# Tuning a minibinder against a PilZ domain

The target is a PilZ domain-containing protein from an unclassified member of Candidatus Omnitrophota, and the starting design is an 81-residue minibinder that lies along one of its strands. All structures and binding effects described here are calculated, not measured.

Target sequence: MVLGSKEKRQSPRINLRTALRCQVRGEPRFASAISDNLSATGVSFTFDKFIAPTTPVMLEINLLSRVLRPFGRIVWNLPLPHSDRNRLGVQFTELNPIEKKYLADFIDMHLTKI

Starting design: GLPYKDGLAFRVDDFEVEIEDGELFIYAIDAKDKANPVEISIPLEKDNQSFQFADPKDNTYNAKFNPKKPEEFTIEKIPKQ

This is the structural model for those sequences.
């Protein structure tokens, strides 16, 4: 048994179902999906295919009054049982400073409102 | 109830694994790069899970998790081509 302190180093996440588009590096088309959750550093969503971890992607994430266009990489891929779909986790690698601030404020607002 | 015990922590090879709030957290125990541990949080399912993940150095791993028998959790590094 390993007994460690419960320290979390990841950004807080919100459960958010919003439209997004994902383009795998080197492919000509974006494919549409719906997010599962979102944080200041990443997003997860369900997708109709496997994408190997480390694969670079471009995203369009619809946040009500603004569309974010981060670059990211796949950090995990979980095939869903009894389905041909996969859950994917993306870590953002590039996000311009204005969009980064907007995203951080957006996350903070949703964490404090309920 | 739940197929797993919340708050459970254990070690698998060079990783420390925690289950909390319905998520599986994976941290690398790498003495060489101890300032930047791998920190992956994956939603837990009710059934056995097989998934792939990457660390910050772009090594990739196959993982298998049985929520009813967390002691049988395995992580296997995928060789680079």
């Amino acid at each position: 048994m390993v007994l460690g302190s419960k320290e979390k180093r990841q950004s807080p996440r919100i459960n958010l179902r919003t439209a997004l588009r994902c383009q795998v590096r080197g492919e000509p088309r974006f494919a549409s999906a719906i997010s599962d959750n979102l944080s200041a550093t990443g997003v997860s969503f369900t997708f109709d295919k496997f994408i190997a971890p480390t694969t670079p992607v471009m995203l369009e994430i619809n946040l009500l009054s603004r569309v974010l266009r981060p670059f990211g990489r796949i950090v995990w891929n979980l095939p869903l049982p009894h389905s041909d779909r996969n859950r994917l986790g993306v870590q953002f690698t590039e996000l311009n400073p204005i969009e980064k601030k907007y995203l951080a404020d957006f996350i903070d607002m949703h964490l404090t409102k309920i | 109830g739940l197929p797993y015990k919340d708050g459970l922590a254990f070690r698998v090879d060079d990783f420390e694994v925690e289950i909390e709030d319905g998520e599986l957290f994976i941290y690398a125990i790498d003495a060489k790069d101890k300032a930047n541990p791998v920190e992956i949080s994956i939603p837990l399912e009710k059934d056995n899970q097989s998934f792939q993940f990457a660390d910050p150095k772009d090594n990739t791993y196959n993982a298998k998790f049985n929520p009813k028998k967390p002691e049988e959790f395995t992580i296997e590094k995928i060789p680079k081509q």

The binder's fifth strand pairs with the target, with backbone hydrogen bonds from binder Gln52 to target Asn77 and from binder Ala54 to target Val75. Binder Ile40, Ile42, Pro43 and Phe53 gather around target Trp76, while binder Glu39 reaches a loop near the target's N terminus.

Each mutant is made from the template, the best design so far, and compared with it. Substitutions are always in the binder.

## The flanks and the Leu78 patch

The first mutant changes phenylalanine 25 to isoleucine and threonine 60 to valine. Phe25 has no steady partner, and Thr60 rests on target Pro53. The pair is predicted to be neutral. Ile25 stays clear of the target, and the similarly shaped Val60 still covers Pro53, suggesting that the hydroxyl is dispensable. Binder Glu39 trades some contacts with target Arg9 and Gln10 for a salt bridge to Arg13.

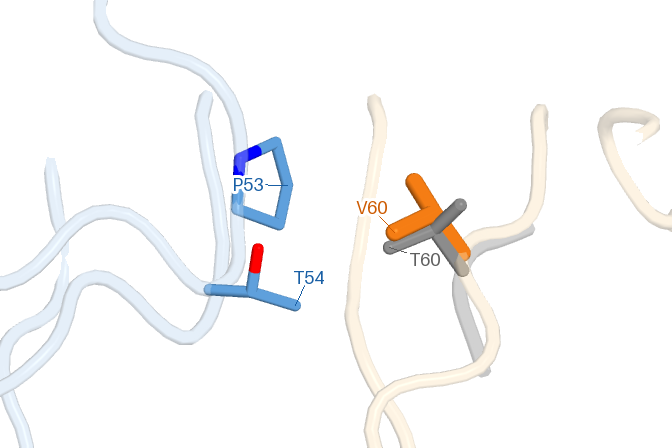
Threonine 60 to valine near target Pro53 and Thr54, with the old side chain gray, the new one orange and target residues blue. The close-ups each come from a single predicted structure, whose polar contacts are dashed; the discussion ignores those that don't recur across predictions.

Next come glutamate 20 to proline and glutamine 49 to methionine. Glu20 grazes target Lys6 and Lys8, while Gln49 lies against target Leu78. Predicted affinity is essentially unchanged. Pro20 meets target Ser5, Met49 keeps the leucine contact, and binder Glu23 pairs with target Arg9, without net benefit.

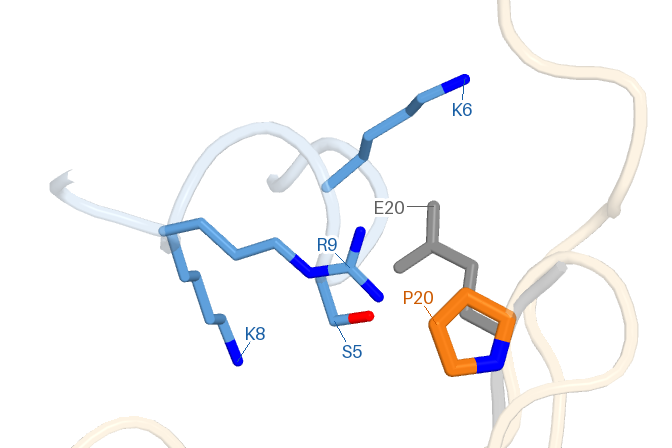
Glutamate 20 to proline beside target Ser5, Lys6, Lys8 and Arg9.

Glutamate 39 to aspartate, with phenylalanine 51 to leucine, alters a hydrogen-bond partner of the target's Arg9 and Gln10 backbone and a side chain covering target Leu78. The calculation has no preference. The shorter Asp39 hardly reaches the loop, though binder Glu18 and Glu20 pick up target Ser5. Leu51 preserves the nonpolar contact, so an aromatic ring seems optional.

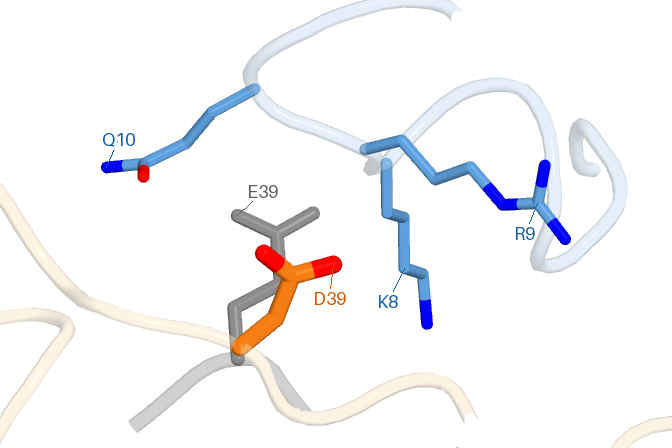
Glutamate 39 to aspartate near target Lys8, Arg9 and Gln10.

Phenylalanine 25 to methionine is combined with proline 56 to arginine. Phe25 lacks a stable contact, and Pro56 only brushes target Arg73. The modelled interface holds level. Met25 reaches target Arg9, as does binder Glu23, and binder Ile40 adds target Val75. Arg56 remains peripheral, which may be why its positive charge is tolerated.

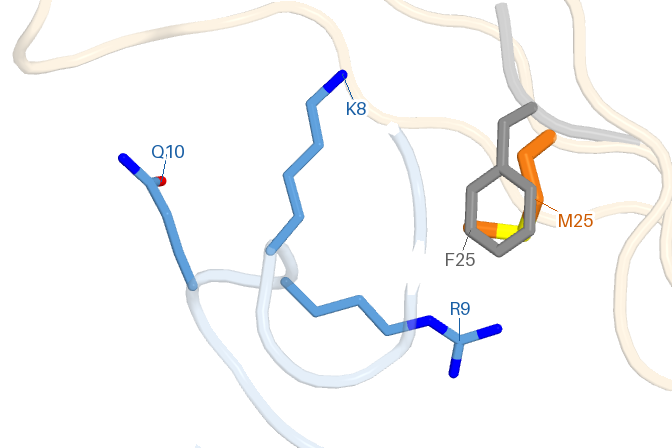
Phenylalanine 25 to methionine beside target Lys8, Arg9 and Gln10.

Isoleucine 42 to threonine and phenylalanine 51 to tryptophan replace residues lying on target Trp76 and Leu78, respectively. This mutant is predicted to be deleterious and is discarded. Both contacts persist, while binder Glu39 loses its bond to target Gln10 and binder Glu16 gains a salt bridge to target Lys8. Threonine may offer Trp76 too little nonpolar surface, or the larger ring may fit poorly; the two effects cannot be separated.

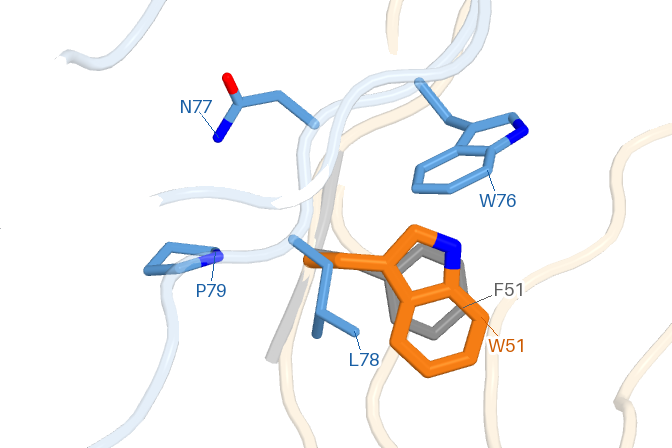
Phenylalanine 51 to tryptophan against target Trp76, Asn77, Leu78 and Pro79.

## Around Arg73 and the paired strands

Aspartate 58 to asparagine accompanies threonine 60 to serine. Asp58 touches target Thr54 and forms a salt bridge with Arg73, and Thr60 covers target Pro53. The predicted effect is neutral. Asn58 keeps Thr54 and hydrogen-bonds to Arg73, while Ser60 largely withdraws. A polar partner apparently serves about as well as a charged one here.

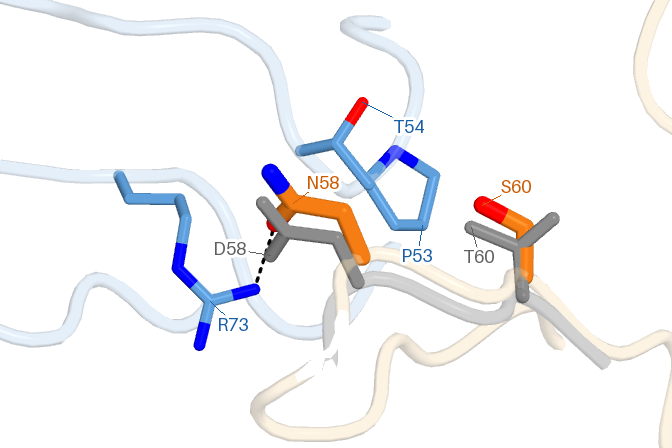
Aspartate 58 to asparagine and threonine 60 to serine near target Pro53, Thr54 and Arg73.

Phenylalanine 25 to methionine returns with glutamine 49 to lysine, changing one residue without a steady partner and one on target Leu78. The mutant is expected neither to help nor to hurt. Met25 and binder Glu23 again engage target Arg9, while Lys49 leaves the leucine. Either that contact is worth little or the gains offset its loss.

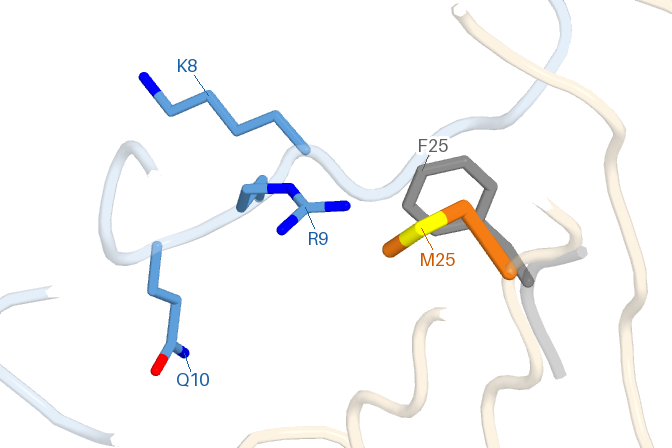
Phenylalanine 25 to methionine near target Lys8, Arg9 and Gln10.

In glutamate 39 to leucine with glutamine 52 to leucine, the original residues contact the target's Arg9 loop and its Phe50 and Pro53, respectively. Predicted affinity stays about the same. Leu39 loses the loop, suggesting that those hydrogen bonds contribute little. Leu52 retains both side-chain contacts and the backbone bond to target Asn77.

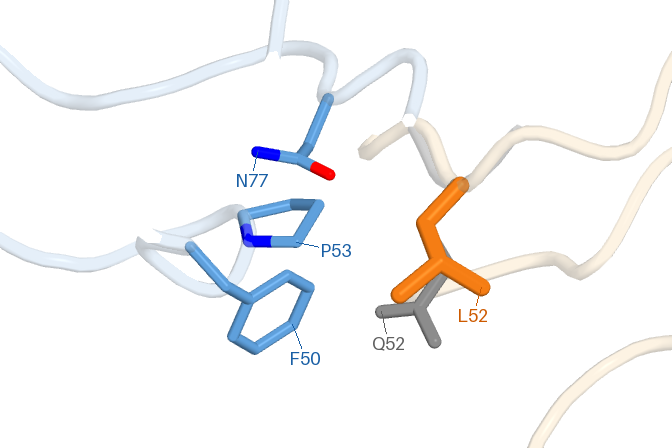
Glutamine 52 to leucine beside target Phe50, Pro53 and Asn77.

Another mutant changes glutamine 49 to phenylalanine and alanine 54 to phenylalanine. Gln49 touches target Leu78, and Ala54 pairs with the backbone of target Val75. The modelled interface deteriorates sharply, and the mutant is dropped. No reliable bound arrangement emerges, so its contacts cannot be read. Position 49 has accepted other long side chains, making a bulky ring at the closely paired position 54 the likelier cause, though it is not tested alone.

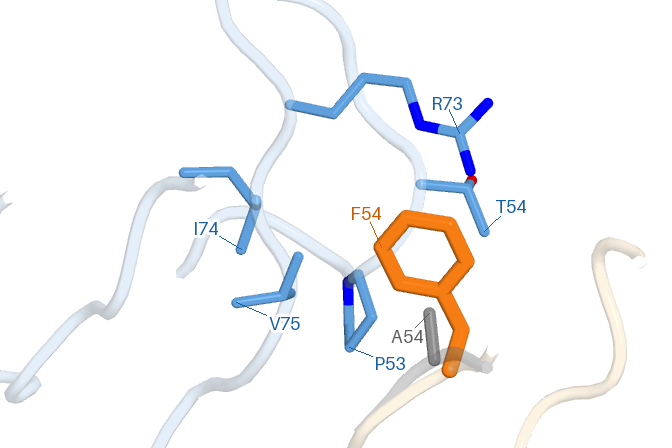
Alanine 54 to phenylalanine with target Pro53, Thr54, Arg73, Ile74 and Val75.

Glutamate 39 to aspartate is now joined by proline 56 to glutamate. Glu39 bonds to the target's N-terminal loop, and Pro56 skirts target Arg73. The calculation is indifferent. Asp39 finds a salt bridge with target Arg13, but Glu56 scarcely meets Arg73. Position 56 has now accepted both charges, consistent with its marginal location.

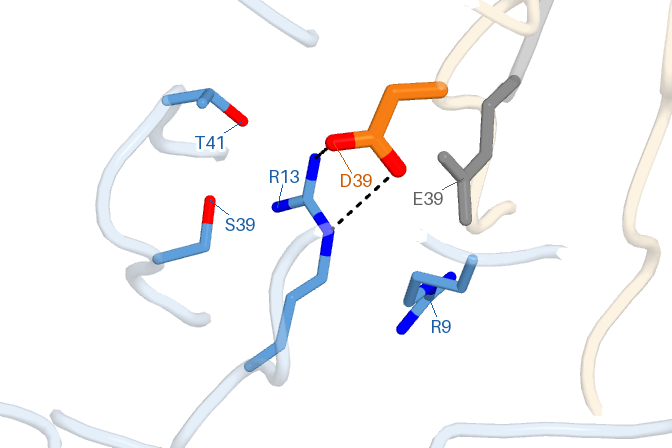
Glutamate 39 to aspartate near target Arg9 and Arg13, with the old binder laid onto the new pose.

Phenylalanine 25 to glutamine and aspartate 58 to serine replace an unengaged ring and the acid that contacts target Thr54 and Arg73. Together they are predicted to be neutral. Gln25 only skims target Arg9, and Ser58 almost loses both partners. The salt bridge seems expendable, perhaps because water competes well for such charges.

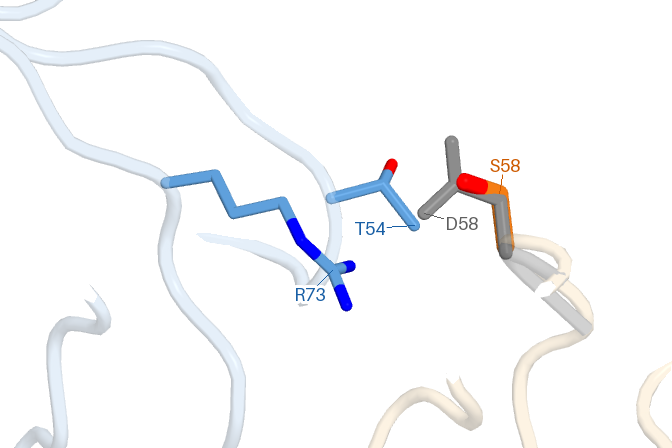
Aspartate 58 to serine near target Thr54 and Arg73.

## The N-terminal loop and the Phe50 patch

Serine 41 to leucine comes with threonine 60 to methionine. Ser41 lies just within reach of target Arg13 and Trp76, and Thr60 sits on target Pro53. Predicted affinity barely moves. Leu41 meets target Arg9, Met60 extends to target Thr54, and binder Glu16 and Glu18 engage target Lys8 and Ser5. Extra contact at these margins appears to buy little.

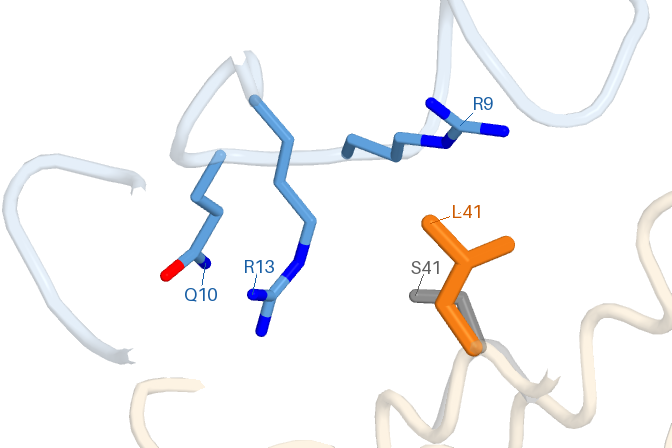
Serine 41 to leucine beside target Arg9, Gln10 and Arg13.

Glutamate 23 to lysine and glutamine 52 to glutamate alter a residue grazing target Arg13 and one lying on target Phe50 and Pro53. The modelled interface is no better or worse. Lys23 stays at the fringe, near target Arg13 and Asn37. Glu52 keeps all of glutamine's contacts, probably because the two share a shape and backbone pairing needs no particular side chain.

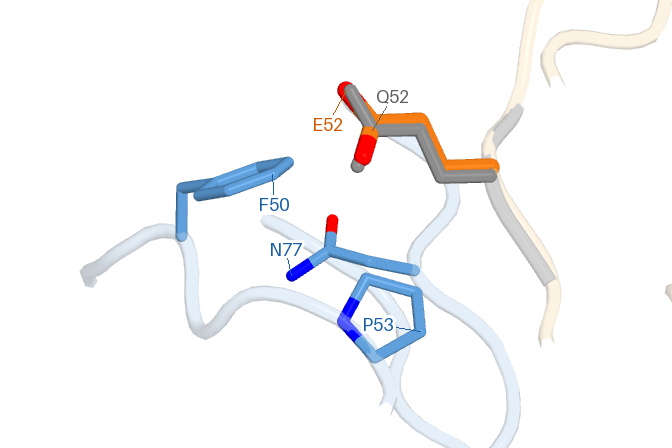
Glutamine 52 to glutamate beside target Phe50, Pro53 and Asn77.

Glutamate 39 to aspartate is then paired with serine 41 to tyrosine. Glu39 holds the backbone of target Arg9 and Gln10, while Ser41 brushes target Arg13 and Trp76. The calculation finds no advantage or penalty. Asp39 bonds to the backbone of target Gln10 and Ser11, and Tyr41 leans on Arg13. Aspartate's changing partners across mutants suggest a pliable loop.

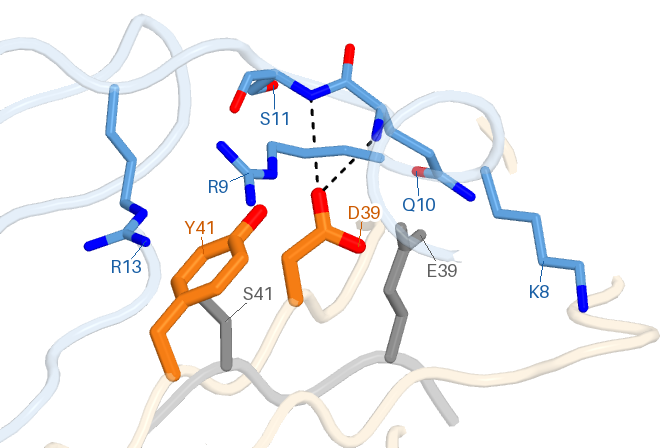
Glutamate 39 to aspartate and serine 41 to tyrosine near target Arg9, Gln10, Ser11 and Arg13.

Glutamine 49 to methionine is combined with glutamine 52 to tyrosine. Gln49 contacts target Leu78, and Gln52 contacts target Phe50 and Pro53. Predicted affinity increases, and this mutant becomes the template. Met49 stays on Leu78, while Tyr52 keeps its partners and the Asn77 backbone bond and adds target Pro79. A flat ring suits phenylalanine and proline surfaces and reaches farther than leucine or glutamate. Since Met49 appeared in a neutral mutant, tyrosine is the likelier contributor, although the two may cooperate.

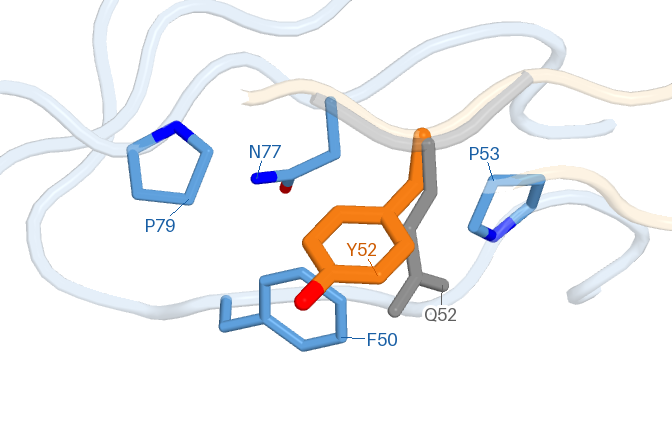
Glutamine 52 to tyrosine among target Phe50, Pro53, Asn77 and Pro79.

## Along the central strand and beside Arg13

On this template, phenylalanine 51 to isoleucine joins aspartate 55 to lysine. Phe51 covers target Leu78, and Asp55 now only grazes target Arg73. The calculation disfavors the pair, which is not kept. Ile51 hardly touches Leu78, and Lys55 has no steady partner. Binder Ile42 also loses Leu78, and binder Asp58 loses target Thr54 and Arg73. Isoleucine may cover the patch less well than phenylalanine or leucine, and lysine may repel Arg73; either could be responsible.

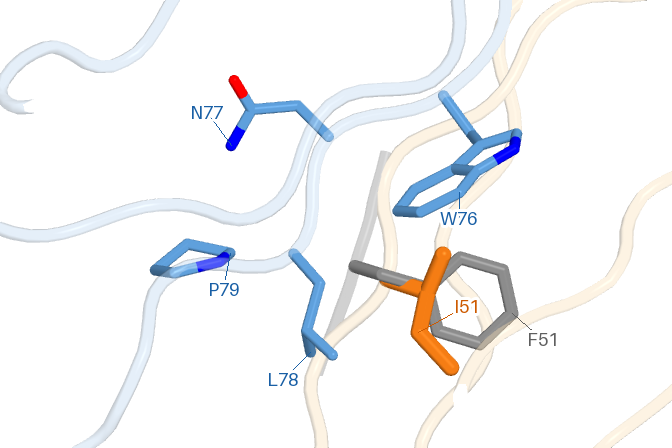
Phenylalanine 51 to isoleucine near target Trp76, Asn77, Leu78 and Pro79.

Tyrosine 27 to glutamate and serine 41 to alanine change two lightly engaged residues, the first near target Ser5 and Arg9, the second near target Arg13 and Trp76. The pair is predicted to be beneficial and is carried forward. Glu27 has no steady partner and Ala41 remains marginal, although the backbone of binder Ala35 gains a hydrogen bond to target Gln10. These contacts do not readily explain the gain. Added negative charge might suit the target's basic N-terminal segment, but neither substitution is isolated.

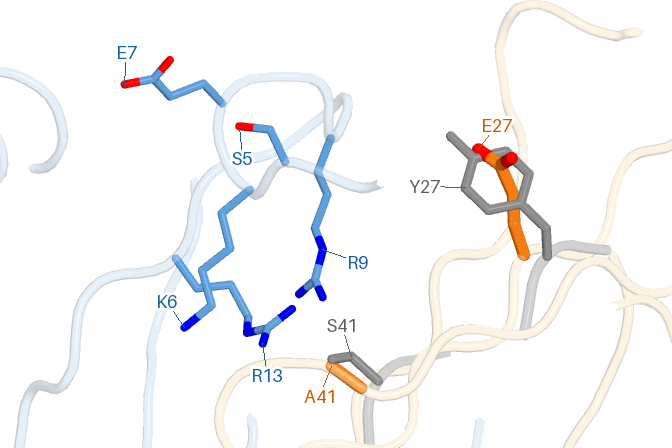
Tyrosine 27 to glutamate and serine 41 to alanine near target Ser5, Lys6, Glu7, Arg9 and Arg13.

## What the target asks of a binder

The best design carries Glu27, Ala41, Met49 and Tyr52. It is favored over the start by the calculation, and its interface is modelled with confidence.

Final design: GLPYKDGLAFRVDDFEVEIEDGELFIEAIDAKDKANPVEIAIPLEKDNMSFYFADPKDNTYNAKFNPKKPEEFTIEKIPKQ

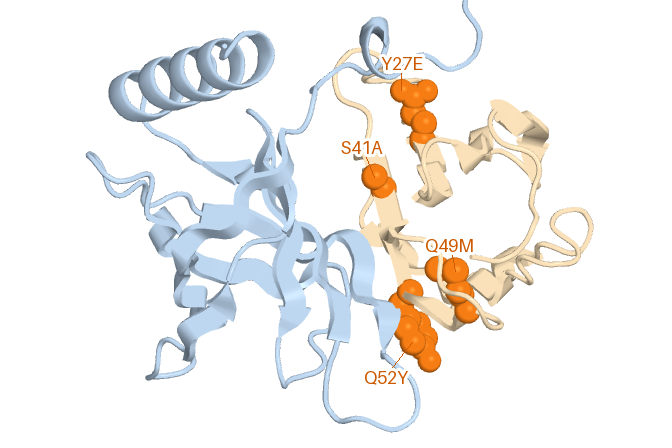
The final complex, with the target pale blue, the binder pale orange and side chains that differ from the start as orange spheres.

The predictions favor a binder that pairs its backbone with target Val75 and Asn77 and surrounds that pairing with nonpolar contacts. Binder Ile40, Ile42 and Phe53 cover target Trp76, and Met49 and Phe51 cover target Leu78, with leucine also tolerated at 51. Tyrosine is the preferred residue tried at binder position 52, spanning target Phe50, Pro53 and Pro79. Position 54 is safest kept small.

The rim is more permissive. In the final model, binder Asp21 pairs with target Lys6, Glu23 with Arg9 and Arg13, Glu45 with Arg87, and Asp58 with Arg73. Acids suit this basic border, yet binder positions 23, 25, 39, 56, 58 and 60 all accept changes with little predicted effect.

The substitutions to avoid, each disfavored only as part of a pair, are threonine at 42 with tryptophan at 51, isoleucine at 51 with lysine at 55, and above all phenylalanine at both 49 and 54.